# Fitting a minibinder to a polyketide cyclase from Actinomycetospora

A tryptophan, with its broad indole ring, marks this site on a polyketide cyclase from Actinomycetospora. It sits on a helix just beyond a loop of prolines and valines, with a glycine-rich loop and several arginines nearby.

Target sequence: MKESISIAAPVSTVVGVVSDLENPDRWANEAKAAEVQAHDADGRPSSIKVTLGAVGFRTTATYEVAYTDSSVTLTCSGDGGRLIRSSVITYEAAESGEGTELTMTSTMEVTVPVPEWGLERAMTRSARKNLESVRKDAEGAGGS

Starting minibinder, 72 residues: SKEIKRRLRSSPVIKRIIKLAEKNGFSEMVEMLLDFIADPKLTDERRRSAYKSLEYFDSKYNSPSFYYYYFN

Predicted complex (target, then binder):
């Protein structure tokens, strides 16, 4: 999936929001139980363990994190628990007028036979909610 | 719709699938499939595809004796 949102905040502010993997519940709908496993040389999270699931059962996935000045990429290729075979999530910020266009791309392979169109639709819905939360946090930070 | 989803959840087969999904960590996937089945905007082909995925969950995570009993 690929979704974009316009944010009335500088690129550096927007990248700062999606880079904050220490406090993902401020801007991410589904990452409430994240544990930072490692940090890079700049002290930013480079590996996180995220718990996904419903009440009573949890699937844990480990994502490796890479940063540029304008992007954050999360990759799961080996430890997706019982559900996730592989996943790549990218947040990419680009200057757009006096604000930012933030683009989220996501691909995911799962271990169970779900229709690809259905997985894509669910990922698109989740991404739109996530991008709205990022905008709210980035614009609120700018307004306070 | 919420009413259609409620009716689906009252089915003994659907209740069994939901319980299997909770036990095996697939609750979000089953919830997504139920949302698709209840969505009036989906084509019948896509709705049947979602039903087939639920049947796969039931078959894979149900007892092999159940499959043997009903097909032999």
């Amino acid at each position: 999936m690929k979704e974009s949102i316009s944010i009335a905040a500088p690129v550096s502010t927007v990248v700062g929001v999606v880079s904050d993997l220490e406090n993902p519940d401020r801007w991410a709908n589904e990452a409430k139980a994240a544990e930072v496993q490692a940090h890079d040389a700049d002290g930013r999270p480079s590996s996180i363990k995220v718990t996904l699931g419903a009440v009573g059962f949890r699937t844990t996935a480990t994502y490796e994190v890479a940063y540029t000045d304008s992007s954050v990429t999360l990759t799961c290729s080996g430890d997706g628990g019982r559900l996730i075979r592989s996943s790549v999530i990218t947040y990419e910020a680009a200057e757009s007028g006096e604000g930012t266009e933030l683009t989220m791309t996501s691909t995911m392979e799962v271990t169970v036979p779900v229709p690809e169109w259905g997985l894509e639709r669910a990922m698109t819905r989740s991404a739109r909610k996530n991008l709205e939360s990022v905008r709210k946090d980035a614009e609120g930070a700018g307004g306070s | 719709s919420k009413e259609i989803k409620r009716r689906l959840r009252s089915s003994p087969v659907i209740k069994r699938i939901i319980k299997l999904a909770e036990k095996n960590g697939f609750s979000e996937m089953v919830e997504m499939l139920l949302d698709f089945i209840a969505d009036p905007k989906l084509t019948d082909e896509r709705r049947r595809s979602a039903y087939k995925s639920l049947e796969y969950f039931d078959s894979k995570y149900n007892s092999p004796s159940f499959y043997y009993y009903y097909f032999n």

All structures here were predicted, and the verdicts on binding were computed from them, not measured. The starting design had no reliably placed binding mode. Each mutant was built on the best design so far, the incumbent, and compared with it. Replacements always refer to the binder.

## 1. K23Q+R46M+S49A

K23Q+R46M+S49A was predicted to be neutral. These replacements removed two positive charges and a hydroxyl from helices 2 and 4. Neither design docked convincingly, so little could be learned about these positions, and the starting design remained the incumbent.

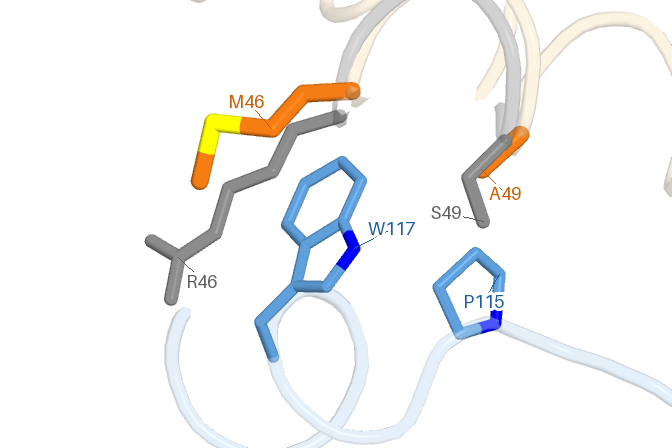
R46M and S49A near target P115 and W117, with old side chains gray, new ones orange and target residues blue. Throughout, dashed lines are the polar contacts of just the one model drawn; the description keeps to bonds found in a majority of the models.

## 2. F36W+N62Y

F36W+N62Y outperformed the starting design in silico and became the incumbent. A defined pose emerged, with the binder's W36, on helix 3, lying against target V114, W117 and G118. A glycine leaves room on a helix surface, which a large flat ring can plausibly fill. Binder Y62, on helix 4, made no lasting contact, although its contribution was not tested separately.

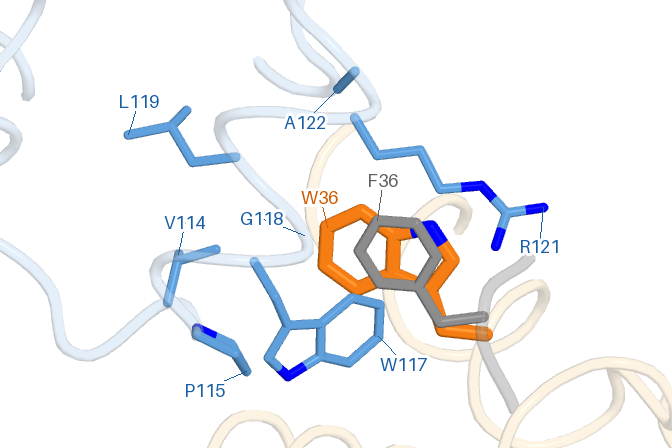
F36W beside target V114, P115, W117, G118, R121 and neighboring residues.

## 3. Y56R+F57I+P64E

Predicted affinity rose sharply with Y56R+F57I+P64E, and all three helix 4 replacements were carried forward. Binder Y56 had covered target V112 and P113, whereas R56 touched only P113. Binder I57 now met both, where the earlier phenylalanine had found no steady partner. Position 64 stayed off the interface, though removing a proline may have steadied the helix.

Elsewhere, binder F26 gained target F57 and V112, and binder L33 gained target P115. Binder M32 left target G56, and binder W36 left target V114. The gain may reflect a better fit of nonpolar surfaces, but no single replacement could be credited.

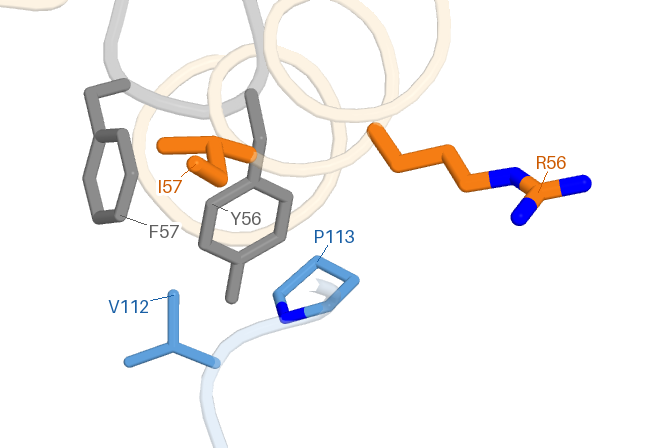
Y56R and F57I beside target V112 and P113.

## 4. L33I+R56M

L33I+R56M underperformed the incumbent in silico. Binder M56 still rested on target P113, but I33, on helix 3, lost the leucine's contact with target P115. Isoleucine branches closer to the backbone and may not have reached the proline. Binder F26 and W36 also lost target L83 and R121, respectively, and new contacts with target R82 and V55 evidently did not compensate.

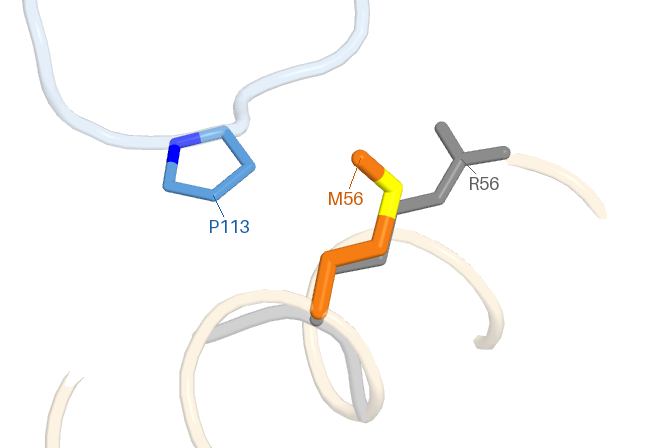
R56M beside target P113.

## 5. E28N+K52R

E28N+K52R was predicted to bind worse and was set aside. Binder N28, on helix 3, still lay against target G56, but its neutral amide could not keep the glutamate's salt bridge to target R58. Binder position 52 had no stable partner before or after, making the lost charge pair the likelier cause.

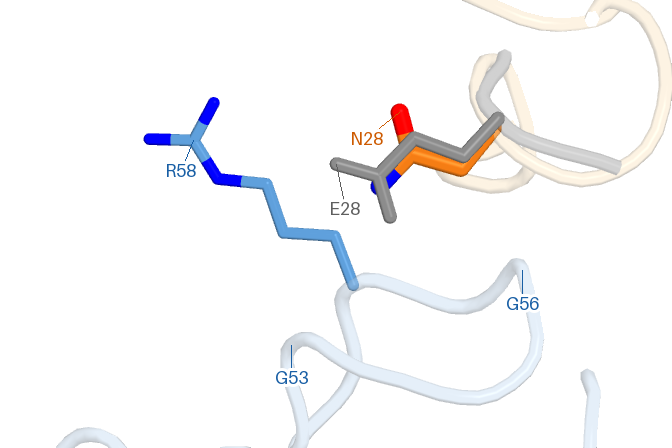
E28N with target G53, G56 and R58.

## 6. G25L+S49K

With G25L+S49K, predicted affinity fell steeply. Binder L25 preserved the glycine's main-chain hydrogen bond to target R58, although leucine could have strained this loop. On helix 4, binder S49 had hydrogen-bonded to target W117, while the much longer K49 only grazed P115 and W117. Binder W36 also parted from target R121. Either loop strain or a poorer fit around the target tryptophan might explain the loss.

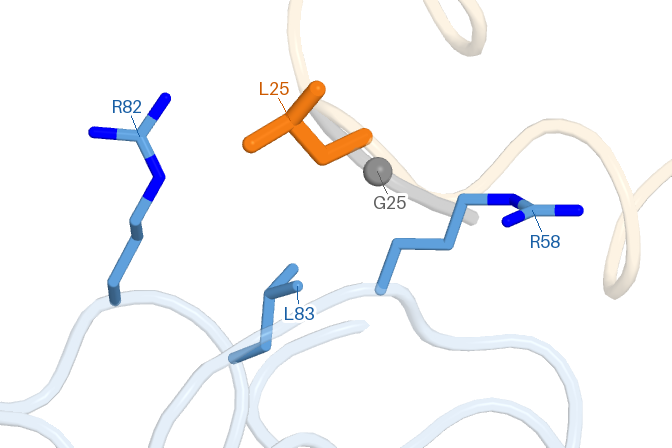
G25L with target R58, R82 and L83.

## 7. S10A+S27E

S10A+S27E was predicted to be harmless, but did not displace the incumbent. Binder position 10, on helix 1, stayed clear of the target. On helix 3, binder S27 had merely brushed target G56, and E27 found no regular partner. Binder F26 lost target L83 at no apparent cost.

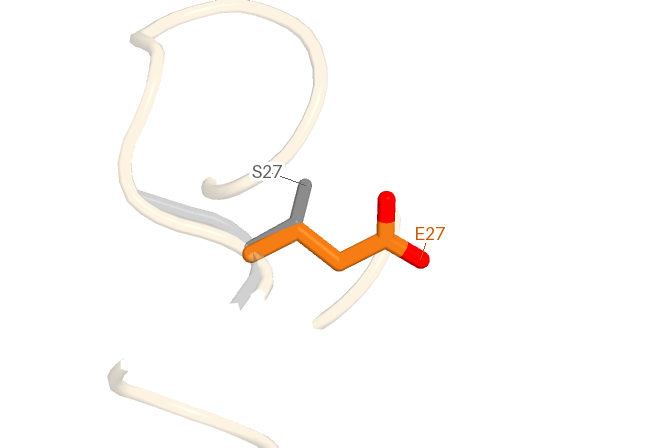
S27E, with no target residue close enough to be drawn.

## 8. S27E+E28N

S27E+E28N left predicted affinity about level, and the incumbent stood. Binder N28 again kept target G56 and gave up the salt bridge to target R58, but this time binder E27 took the bridge over. Binder E22 added a hydrogen bond involving the backbone with that arginine, while contacts with target L83 and P115 lapsed. Set beside mutant 5, this suggested that R58 could take its acidic partner from either position.

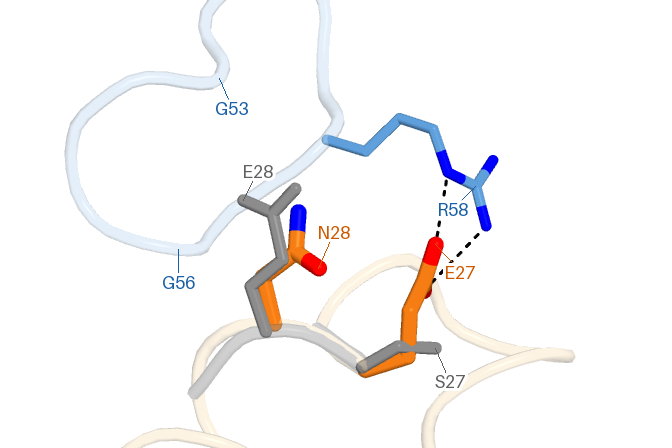
E28N and S27E with target G53, G56 and R58.

## 9. M29F+A50Y

M29F+A50Y was predicted to be deleterious. Binder F29, on helix 3, retained the methionine's main-chain hydrogen bond to target G56 and its packing on G56, F57 and V114, and extended to G118, L119 and A122. On helix 4, binder A50 had skimmed target P115, whereas Y50 leaned on target W117.

Binder L33 also reached W117, but binder L42 and R46 lost it, and binder F26 lost target L83. The bulky rings may have displaced existing packing, so that broader contact did not mean a better fit.

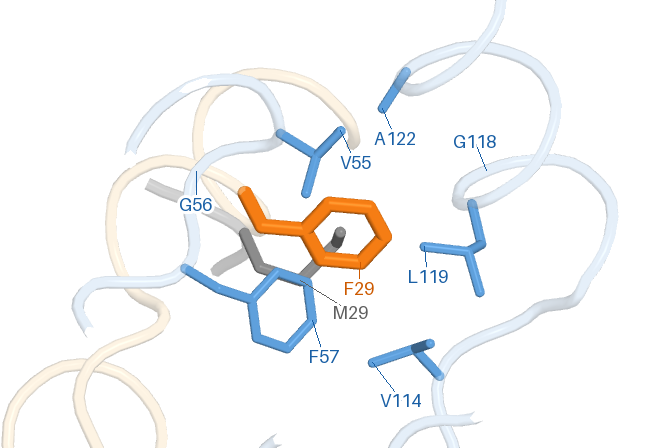
M29F among target V55, G56, F57, V114, G118, L119 and A122.

## 10. N24F+S27E+T43S

N24F+S27E+T43S performed much like the incumbent in silico and was not kept. On helix 2, binder F24 lay against target R82, where the asparagine had only glanced off R82 and L83. Binder E27 formed a salt bridge with target R58, and binder loop position 43 stayed uninvolved. R58 already had a partner in binder E28, so another acid may have had little to add.

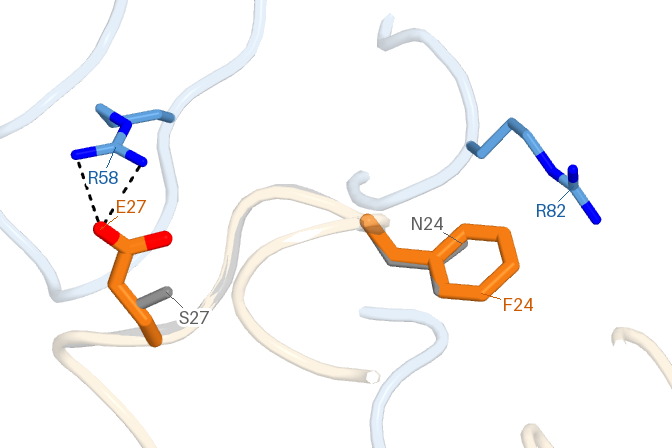
N24F and S27E with target R58 and R82.

## 11. G25T+S53Y+K60N

G25T+S53Y+K60N was predicted to bind far worse, and no dependable pose remained. Each original residue had hydrogen-bonded to the target's backbone: binder G25 at R58, binder S53 at P113 and binder K60 at T111. S53, on helix 4, had also nestled against target P115, where a tyrosine might not fit. With all three changed together, the damage could not be apportioned.

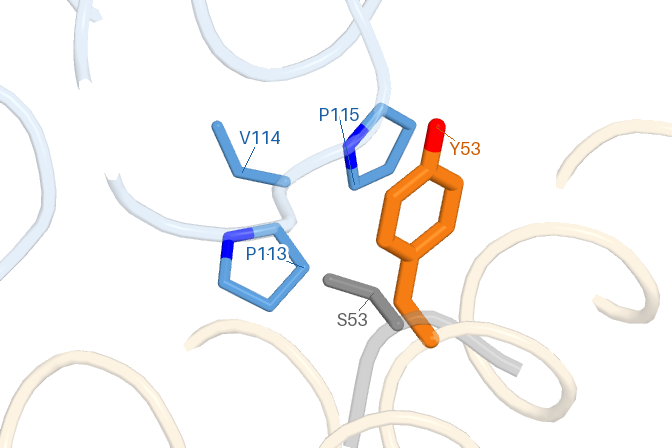
S53Y beside target P113, V114 and P115.

## 12. W36F+Y61F

W36F+Y61F underperformed by a wide margin in silico. Binder F36 met the same target residues as the tryptophan, W117, G118 and R121, though presumably with less surface. On helix 4, binder F61 lost the tyrosine's faint contact with target T111 and V112.

Farther away, binder G25 lost its hydrogen bond to target R58 and binder F26 left target F57, while binder N24 gained a hydrogen bond to target R82. The result agreed with mutant 2 in pointing to tryptophan at position 36, but neither isolated it.

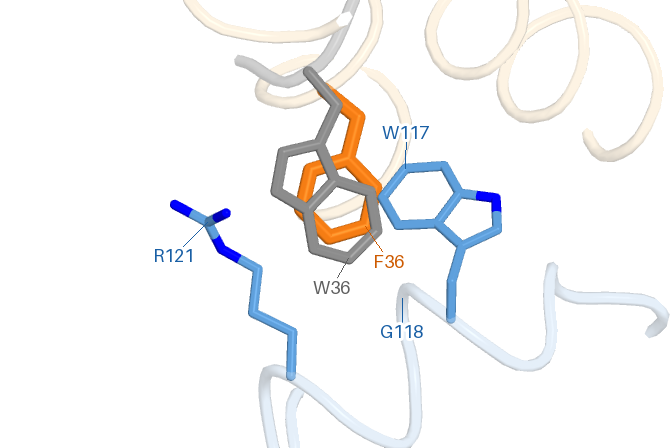
W36F against target W117, G118 and R121.

## 13. M29N+R46Y

M29N+R46Y was predicted to be severely harmful, leaving the binder without a credible placement. Binder M29 had lain among target G56, F57 and V114, a nonpolar setting likely to suit a short amide poorly. Binder R46 had packed against target W117, despite sitting near the like charge of target R121. Tyrosine removed that charge, but any benefit was invisible in this combination.

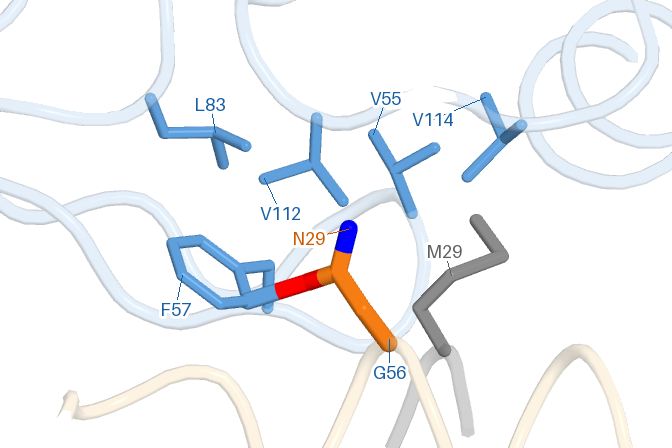
M29N among target V55, G56, F57, L83, V112 and V114.

## 14. E28L+R46H+S53V

Predicted affinity dropped heavily with E28L+R46H+S53V, and the pose again became uncertain. Binder L28 lacked the charge that had paired with target R58, and H46 was shorter than the arginine that had met target W117. Binder V53 had no hydroxyl to offer the backbone of target P113. Any of these differences could have contributed.

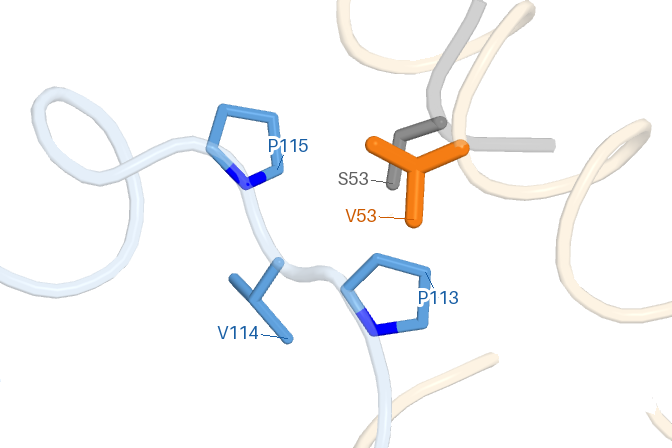
S53V beside target P113, V114 and P115.

## 15. S27E+K52R+F71N

S27E+K52R+F71N was predicted to be neutral, so the incumbent was retained. None of the new binder residues engaged the target consistently, and binder F26 again left target L83 without evident penalty. The tolerance of K52R here supported the inference that E28N had caused the decline in mutant 5.

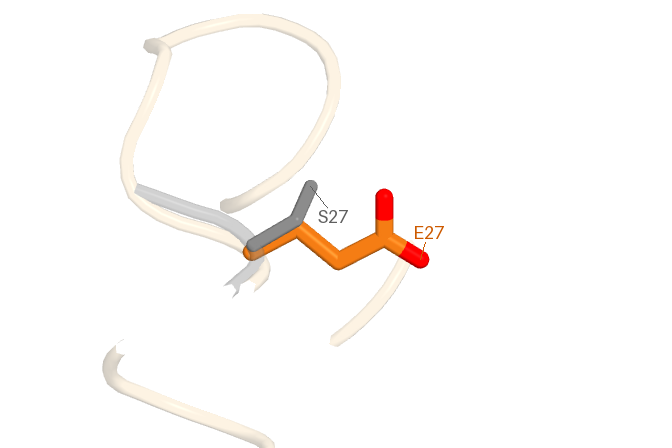
S27E, shown without target residues because none lies near enough.

## 16. I57W+K60N

I57W+K60N was predicted to bind much worse. Binder W57 kept the packing on target V112 and P113 and added a hydrogen bond to the P113 backbone. Binder N60 shed the lysine's unfavorable proximity to target R85, but also its hydrogen bond to the backbone of target T111.

The binder shifted, gaining contacts with target R82, V114 and P113. However, binder G25 lost target R58, binder F26 lost target F57, and binder L33 lost target P115. An oversized ring, the missing lysine or both may have unseated it.

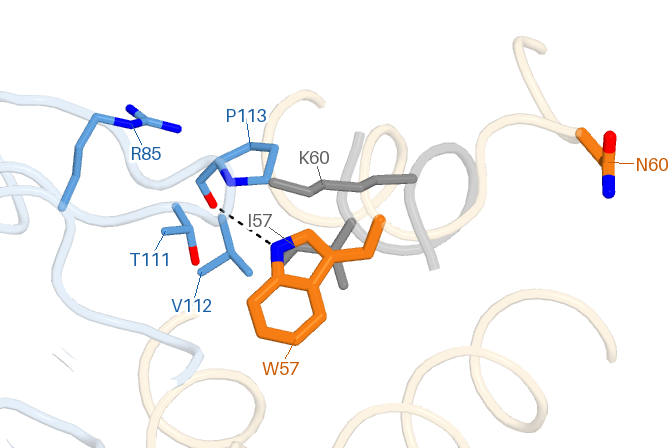
I57W and K60N with target R85, T111, V112 and P113.

## What the target wants from a binder

The best design was mutant 3, which carried F36W+Y56R+F57I+N62Y+P64E. It had a confidently modelled interface and far outperformed the starting design in silico.

Final sequence: SKEIKRRLRSSPVIKRIIKLAEKNGFSEMVEMLLDWIADPKLTDERRRSAYKSLERIDSKYYSESFYYYYFN

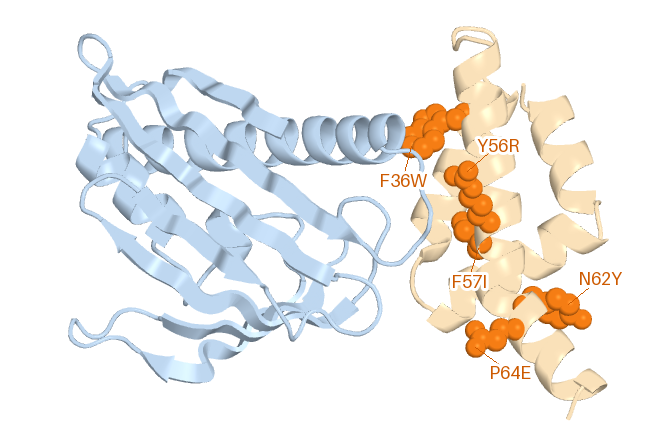
The final complex, with the target pale blue, the binder pale orange and side chains that differ from the start as orange spheres.

The predictions favored a closely fitted nonpolar center, though replacements came in groups and individual roles remain inferences. Binder W36 supplied a large ring against target W117, G118 and R121, with binder L42 and R46 also covering W117. Binder M29 offered a flexible nonpolar chain to target G56, F57 and V114. Binder F26, L33 and I57 covered target F57 and the V112–P115 loop, joined at P113 by binder R56.

Around this center, the predictions favored small serines at binder positions 49 and 53, bonding to target W117 and the P113 backbone. They also favored binder G25 against the backbone of target R58, binder K60 reaching the backbone of target T111, and an acid at binder position 27 or 28 to pair with R58.

The changes to avoid, judging by the mutants predicted to bind worse, were added bulk at binder positions 25, 29, 49, 50, 53 and 57, a smaller ring at 36, a polar residue at 29, isoleucine at 33, and leaving target R58 without a salt bridge. Removing the positive charge at binder position 46 or 60 to ease repulsion never paid off in the combinations tried.